Our starting design is a 79-residue minibinder that lays its strands against the target, a protein of the polyketide cyclase / dehydrase and lipid transport family from Actinomycetes.

Target sequence: MADQSFAFRFDPRYRIAALPFGIWPSRCGVDVGADRLTARFGPWRLETALENVAEVTITGPYQFIKTAGAAHLSIADRGLTFATNGDRGVCLQFQTPVPGIEPTGRLRHPSLTVTVADCDALAAALREHLA

Starting design: QNYHNFAMLVKDGDRYFLVDEDGNKREITKREAREALREIRRKGYRPLRIHNTLFLGRPRLVIYLENKKGDLLPLVYYV

Predicted structure:
């Protein structure tokens, strides 16, 4: 099992904004296992097969007022963002949308953005599984 | 002065808490919560953004305050 774990990078204002939702560094991470991906963001969790990842891009910057606090849901396309800083994140596009923030699994997300500390390393790890 | 070094103020039903940056809670009385709010206002904190959570998650309502220096202080309501 070639497990890799990627911590989130917290800017100070994002850290305070996230506290009301039970989001702090020890409750956040992206874990890349042998065949599965897990993203943890406080009380929220998204899990999918690595083969379900269709595309990996690095995005940013992000505006504090739009992205800080709880998990952010795009109304336009239902993409999900776990943001802890406004600088950079890794955006994953899924072949099949994945449940994340809604408890019954009815709301599914075609993409996930995560603001991990080492975006280049996470992107590289995920891209190995694309080929 | 250091006794008031908290990151957010929480109301959960009839209970009030001061919470630090690490999530450690200290329960306070309603009177103490009113005093904390007066101090927050006196320090120049003004509303920046209101987050109203209609999803199954908590909290129900978060009012983000910001002072002139850009420091952020959430006021948090649970149901």
């Amino acid at each position: 099992m070639a497990d890799q774990s990627f911590a989130f990078r917290f800017d100070p204002r994002y850290r305070i904004a996230a506290l009301p939702f039970g989001i702090w560094p020890s409750r956040c991470g992206v874990d890349v296992g042998a065949d599965r991906l897990t993203a943890r963001f406080g009380p929220w969790r998204l899990e999918t097969a690595l083969e379900n990842v269709a595309e990996v891009t690095i995005t940013g910057p992000y505006q504090f007022i739009k992205t800080a606090g709880a998990a952010h849901l795009s109304i336009a396309d239902r993409g999900l963002t776990f943001a802890t800083n406004g600088d950079r994140g890794v955006c994953l596009q899924f072949q099949t949308p994945v449940p994340g923030i809604e408890p019954t699994g009815r709301l599914r997300h075609p993409s996930l953005t995560v603001t991990v500390a080492d975006c280049d390393a996470l992107a590289a790890a995920l891209r190995e599984h694309l080929a | 002065q250091n006794y008031h070094n908290f990151a957010m103020l929480v109301k959960d039903g009839d209970r009030y808490f001061l919470v630090d940056e690490d999530g450690n809670k200290r329960e306070i009385t309603k009177r103490e919560a009113r005093e904390a709010l007066r101090e927050i206002r006196r320090k120049g904190y003004r509303p920046l953004r209101i987050h109203n959570t209609l999803f199954l998650g908590r909290p129900r309502l978060v009012i983000y305050l910001e002072n002139k220096k850009g420091d952020l202080l959430p006021l948090v309501y649970y149901v």

All structures and binding outcomes here come from computation, not measurement.

Binder residues M8, P59, V62, P74 and V76 gather around target P20, while the binder's H51 touches target F21. Nearby, binder Y64 hydrogen-bonds to the backbone of target A17, and binder D22 and E66 form salt bridges with target R15 and R13, respectively. Each step changes the binder and is compared with the best design so far, the reference.

## Step 1: Position 76

We try V76→F, and predicted binding drops sharply. Both side chains touch target P20 from strand 6, and binder L72 even picks up target F64. The contacts don't explain the loss, though the ring may be too bulky here.

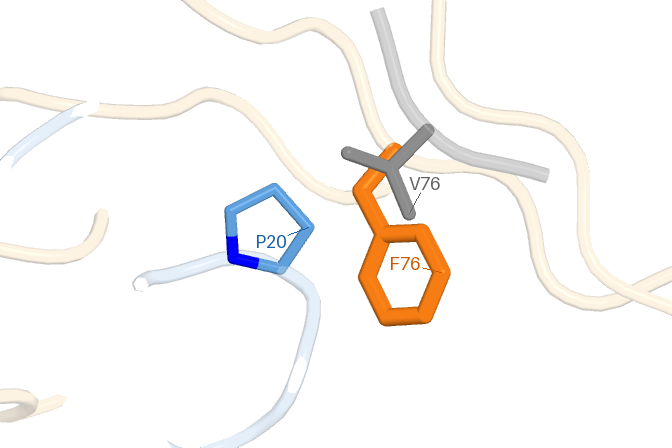
V76→F beside target P20, with the old side chain gray, the new one orange and target residues blue. Dashes in these pictures mark polar contacts in a single prediction; the discussion ignores those that don't recur across predictions.

## Step 2: Positions 48 and 74

Built from the reference, L48→P + P74→D is predicted to be a far weaker binder. Previously, L48 rested on target I65, and P74 on target I16 and P20; now no reliable pose emerges. Proline can disrupt a strand, and aspartate brings charge to a nonpolar patch, so either could be responsible.

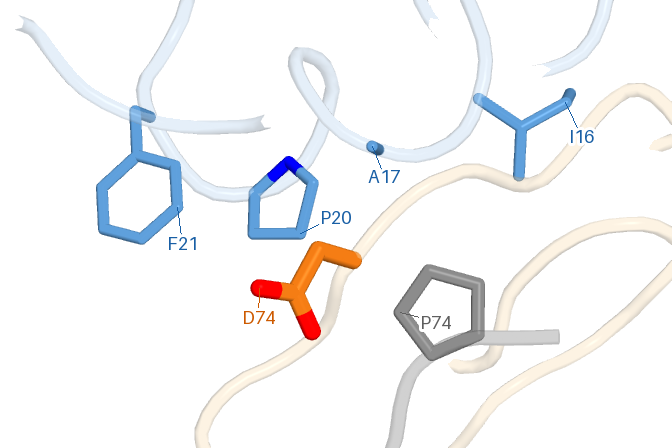
P74→D, overlaid on the earlier pose, with target I16, A17, P20 and F21.

## Step 3: Positions 55 and 74

With F55→I + P74→W, modelled association seems to deteriorate badly. Again, the binder has no dependable placement. F55 had no stable target contact, so crowding by tryptophan near target I16 and P20 is plausible, though untested alone.

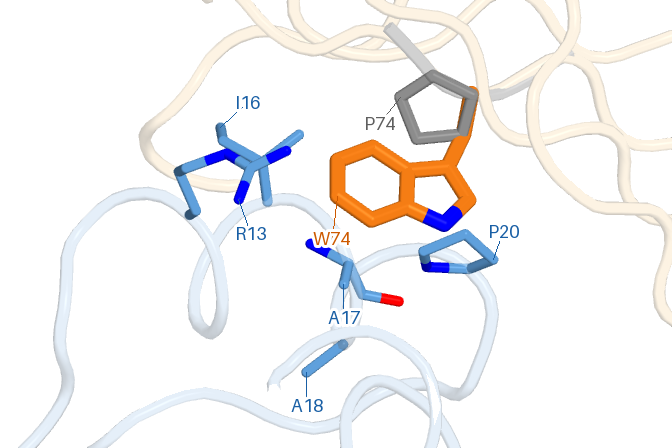
P74→W, overlaid on the earlier pose, with target R13, I16, A17, A18 and P20.

## Step 4: Position 62

The binder bearing V62→Y underperforms the reference in prediction. On strand 5, valine touched target P20 and F21; tyrosine keeps only P20. A compact side chain probably fits this spot better.

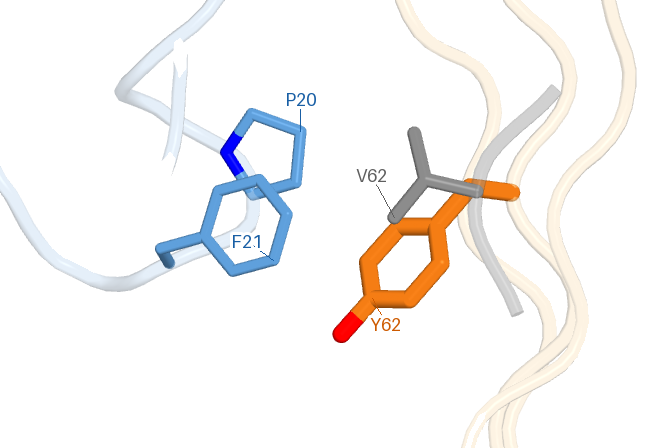
V62→Y beside target P20 and F21.

## Step 5: Positions 8 and 21

We try M8→W + E21→Y, and computed binding falls steeply. Position 8 still meets target L19 and P20, and position 21 still meets target I16. But the pose shifts, separating binder D22 from target R15 and binder V62 from target P20. The larger rings may push the partners out of register.

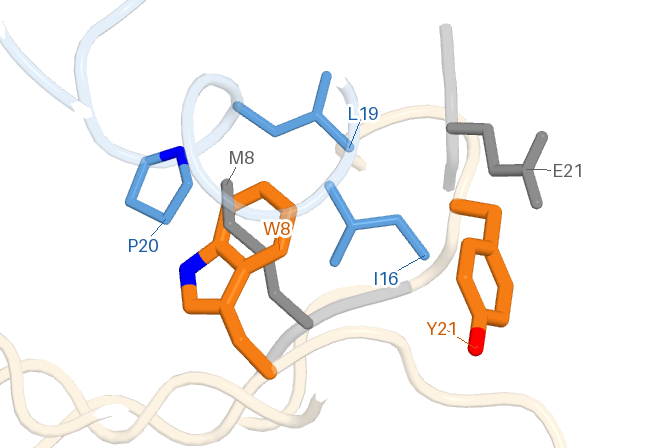
M8→W + E21→Y with target I16, L19 and P20.

## Step 6: Positions 21 and 56

The E21→L + L56→N variant is predicted to be the stronger binder. In its loop, L21 keeps glutamate's contact with target I16, adds packing against target R15 and hydrogen-bonds to it through the backbone. Binder L72 also gains target R13. Leucine plausibly suits isoleucine and arginine's nonpolar stem. Position 56 has no lasting target contact either way, but could contribute indirectly. Both changes enter the reference.

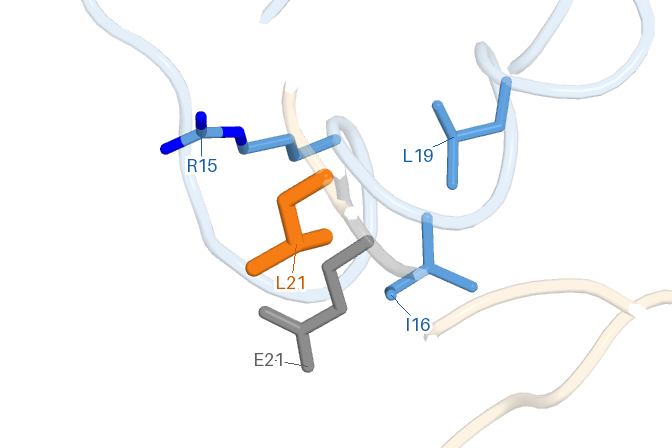
E21→L with target R15, I16 and L19.

## Step 7: Positions 22 and 62

With D22→Y + V62→F, predicted association deteriorates greatly. Tyrosine retains the loop's backbone hydrogen bond to target W24 but loses the salt bridge to target R15. Position 62 trades target P20 for F21, again suggesting that a ring fits poorly. A new contact between binder F55 and target W44 does not compensate.

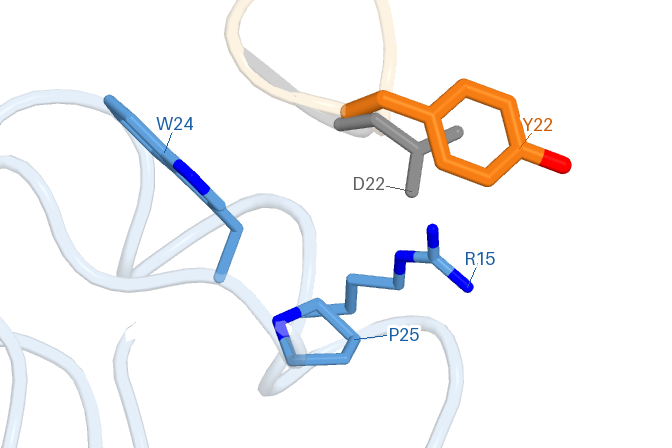
D22→Y with target R15, W24 and P25.

## Step 8: Positions 21 and 64

The binder bearing L21→E + Y64→V falls far below the reference in the model. Glutamate makes a salt bridge to target R15, replacing leucine's packing and backbone bond there. On strand 5, valine loses tyrosine's hydrogen bond to target A17 and its packing on A17 and P20, probably for lack of reach.

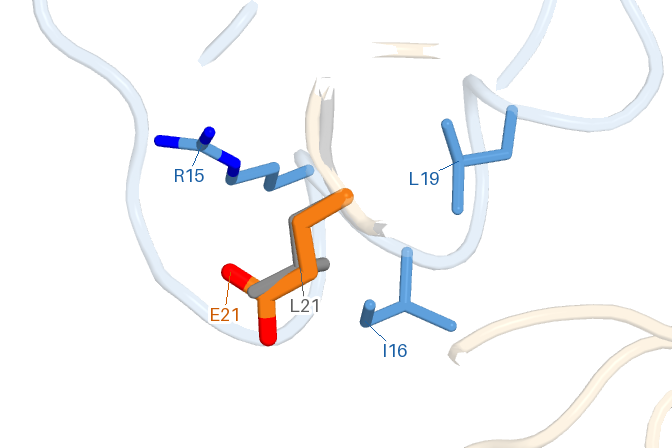
L21→E with target R15, I16 and L19.

## Step 9: Positions 60 and 74

We try R60→M + P74→A, and binding rises, per the model. On strand 5, methionine gives up arginine's hydrogen bond to the backbone of target P20 but packs against both P20 and F21. Alanine keeps target P20 and releases I16, while binder F55 gains target W44. Methionine may suit the nonpolar surface, and alanine may suit the strand better than proline. We cannot divide the credit, and both carry forward.

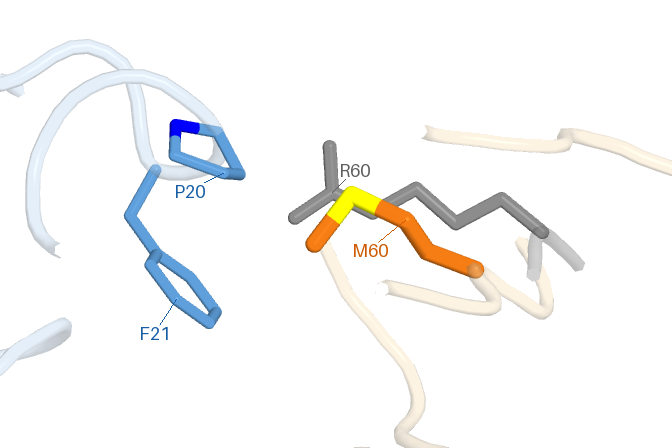
R60→M beside target P20 and F21.

## Step 10: Position 51

The H51→L variant is predicted to bind more strongly than the reference. Both residues contact target F21 from strand 4, so the likely difference is chemical: leucine offers the phenyl ring a wholly nonpolar partner. This becomes the reference.

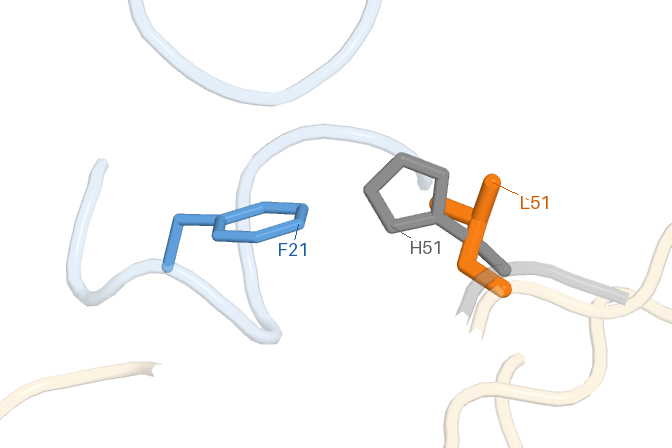
H51→L beside target F21.

## Step 11: Positions 8 and 32

With M8→F + E32→Q, computed association seems much poorer. F8 keeps target L19 and P20, while position 32, in the helix, stays off the interface. Binder R49 and L72 gain contacts, but binder M60 and Y64 lose target P20, and binder D22 loses target W24. A rigid ring on strand 1 may unsettle the surrounding fit.

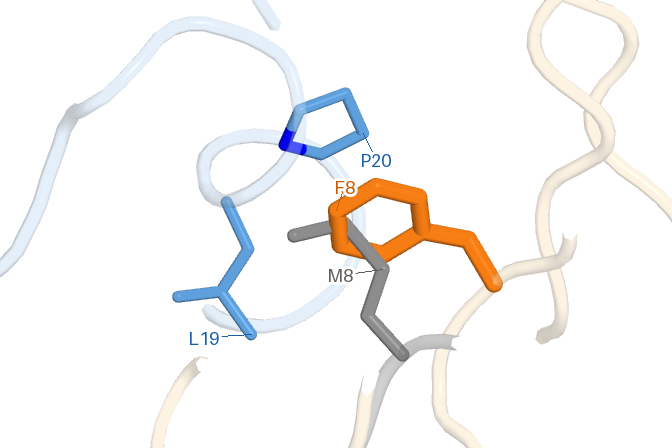
M8→F beside target L19 and P20.

## Step 12: Positions 22 and 72

The binder bearing D22→I + L72→D is predicted to underperform the reference. Isoleucine only grazes target R15 and W24, forfeiting the salt bridge and backbone bond. On strand 6, D72 pairs with target R13 and still touches I16, but binder G70 loses its backbone bond to R13. The new charge pair apparently cannot repay these losses.

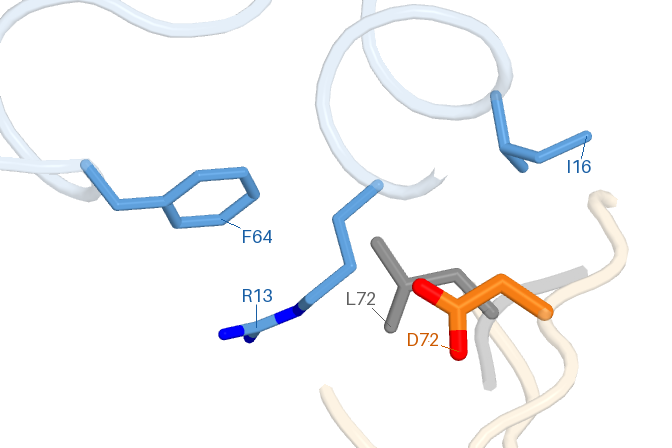
L72→D with target R13, I16 and F64.

## Step 13: Positions 32 and 52

We try E32→Q + N52→K, and modelled binding holds about steady. Neither position engages the target consistently, before or after, and the reference stays. This points to M8→F as the likelier cause of the drop in step 11.

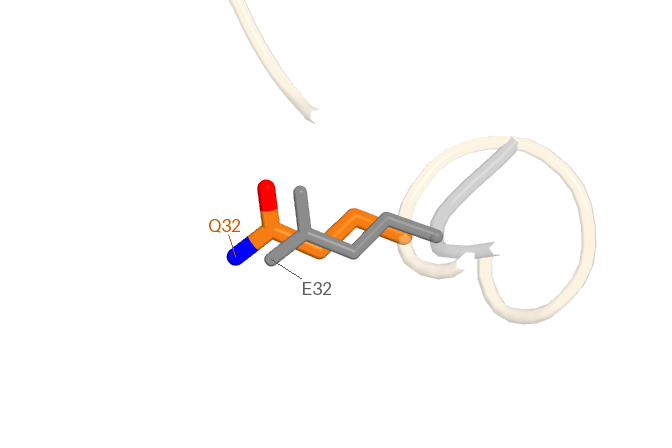
E32→Q, with no target residue close enough to draw.

## Step 14: Position 51

The L51→Q variant is predicted to be the weaker binder. Leucine packed against target F21, which glutamine hardly reaches. Together with histidine's result, this suggests a preference for nonpolar contact here.

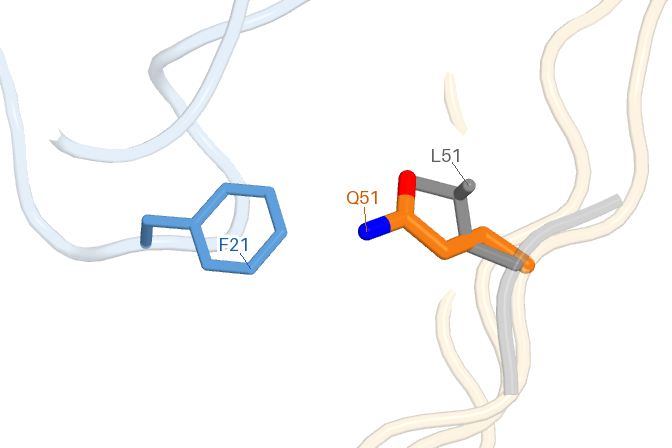
L51→Q beside target F21.

## Step 15: Position 70

With G70→A, predicted association seems to hold. The hydrogen bond from strand 6 to target R13 uses the binder's backbone and survives the added methyl group. The reference keeps glycine.

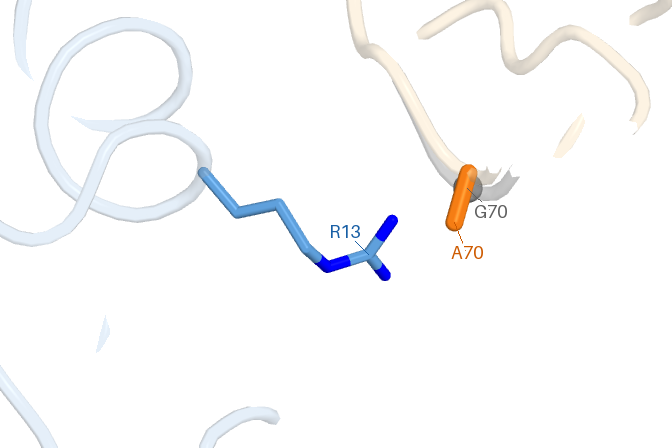
G70→A beside target R13.

## Step 16: Positions 55 and 64

The binder bearing F55→Y + Y64→H trails the reference badly in prediction. On strand 4, F55 now spans target F21, P43 and W44; tyrosine adds a hydrogen bond to F21's backbone but loses P43 and W44. H64 keeps its bond to target A17 but loses P20. Binder M60 also leaves target P20, and binder D22 leaves target W24. New hydrogen bonds, including some from binder R49, seem a poor exchange.

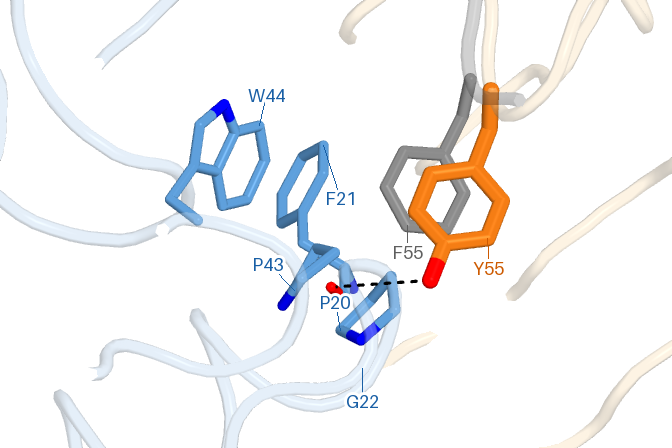
F55→Y with target P20, F21, G22, P43 and W44.

## Step 17: Positions 20 and 64

We try D20→W + Y64→W, and computed binding drops heavily. Position 20, on strand 2, loses its faint touch on target L19. W64 preserves tyrosine's contacts and adds target F21, yet binder D22 loses target R15 and W24, and binder M60 loses target P20. Added bulk may displace these other contacts.

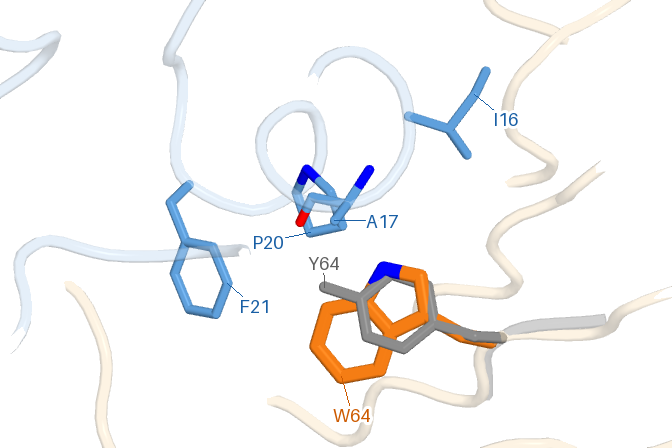
Y64→W with target I16, A17, P20 and F21.

## Step 18: Positions 22 and 55

The D22→E + F55→V variant is predicted to be a much weaker binder. Glutamate preserves aspartate's bonds to target R15 and W24, whereas valine merely brushes target F21 and loses P43 and W44. Lost aromatic packing is the likelier explanation, though it isn't isolated.

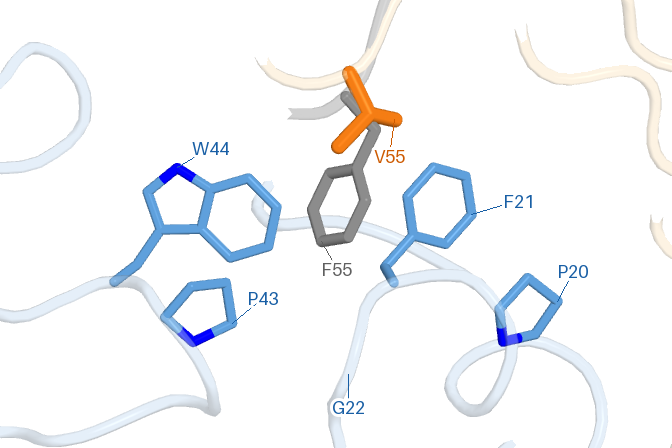
F55→V with target P20, F21, G22, P43 and W44.

## What the predictions favor

The best design comes from step 10 and carries E21→L + H51→L + L56→N + R60→M + P74→A. It is predicted to bind far better than the start, with a confidently modelled interface.

Final design: QNYHNFAMLVKDGDRYFLVDLDGNKREITKREAREALREIRRKGYRPLRILNTLFNGRPMLVIYLENKKGDLLALVYYV

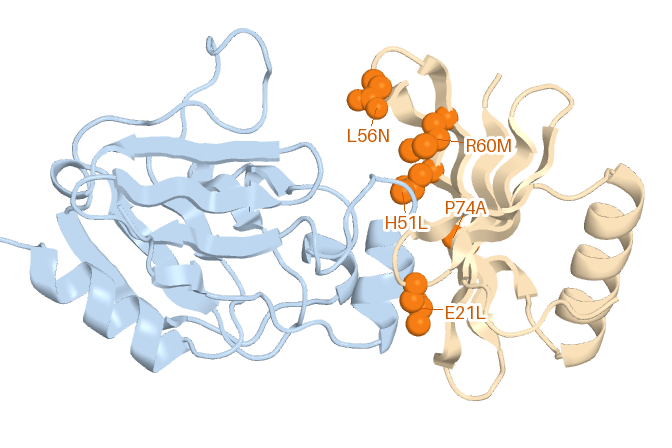
The final complex, with the target pale blue, the binder pale orange and side chains that differ from the start as orange spheres.

The predictions favor a close nonpolar fit around target P20 and F21: flexible methionines at binder positions 8 and 60, compact valines at 62 and 76, leucine at 51 and a small residue at 74. Binder F55 extends that surface to target P43 and W44, while binder Y64 combines packing with a hydrogen bond to target A17.

At the edge, the favored design meets target R15 and R13 with leucines at binder positions 21 and 72, acids at 22 and 66, and backbone hydrogen bonds, including one from glycine or alanine at 70.

The predictions argue against rings at binder positions 8, 62 and 76, polar residues at 51, and giving up D22's charge, F55 or Y64, although many of these lessons rest on paired changes. Above all, they discourage gaining a local bond at the expense of the surrounding fit.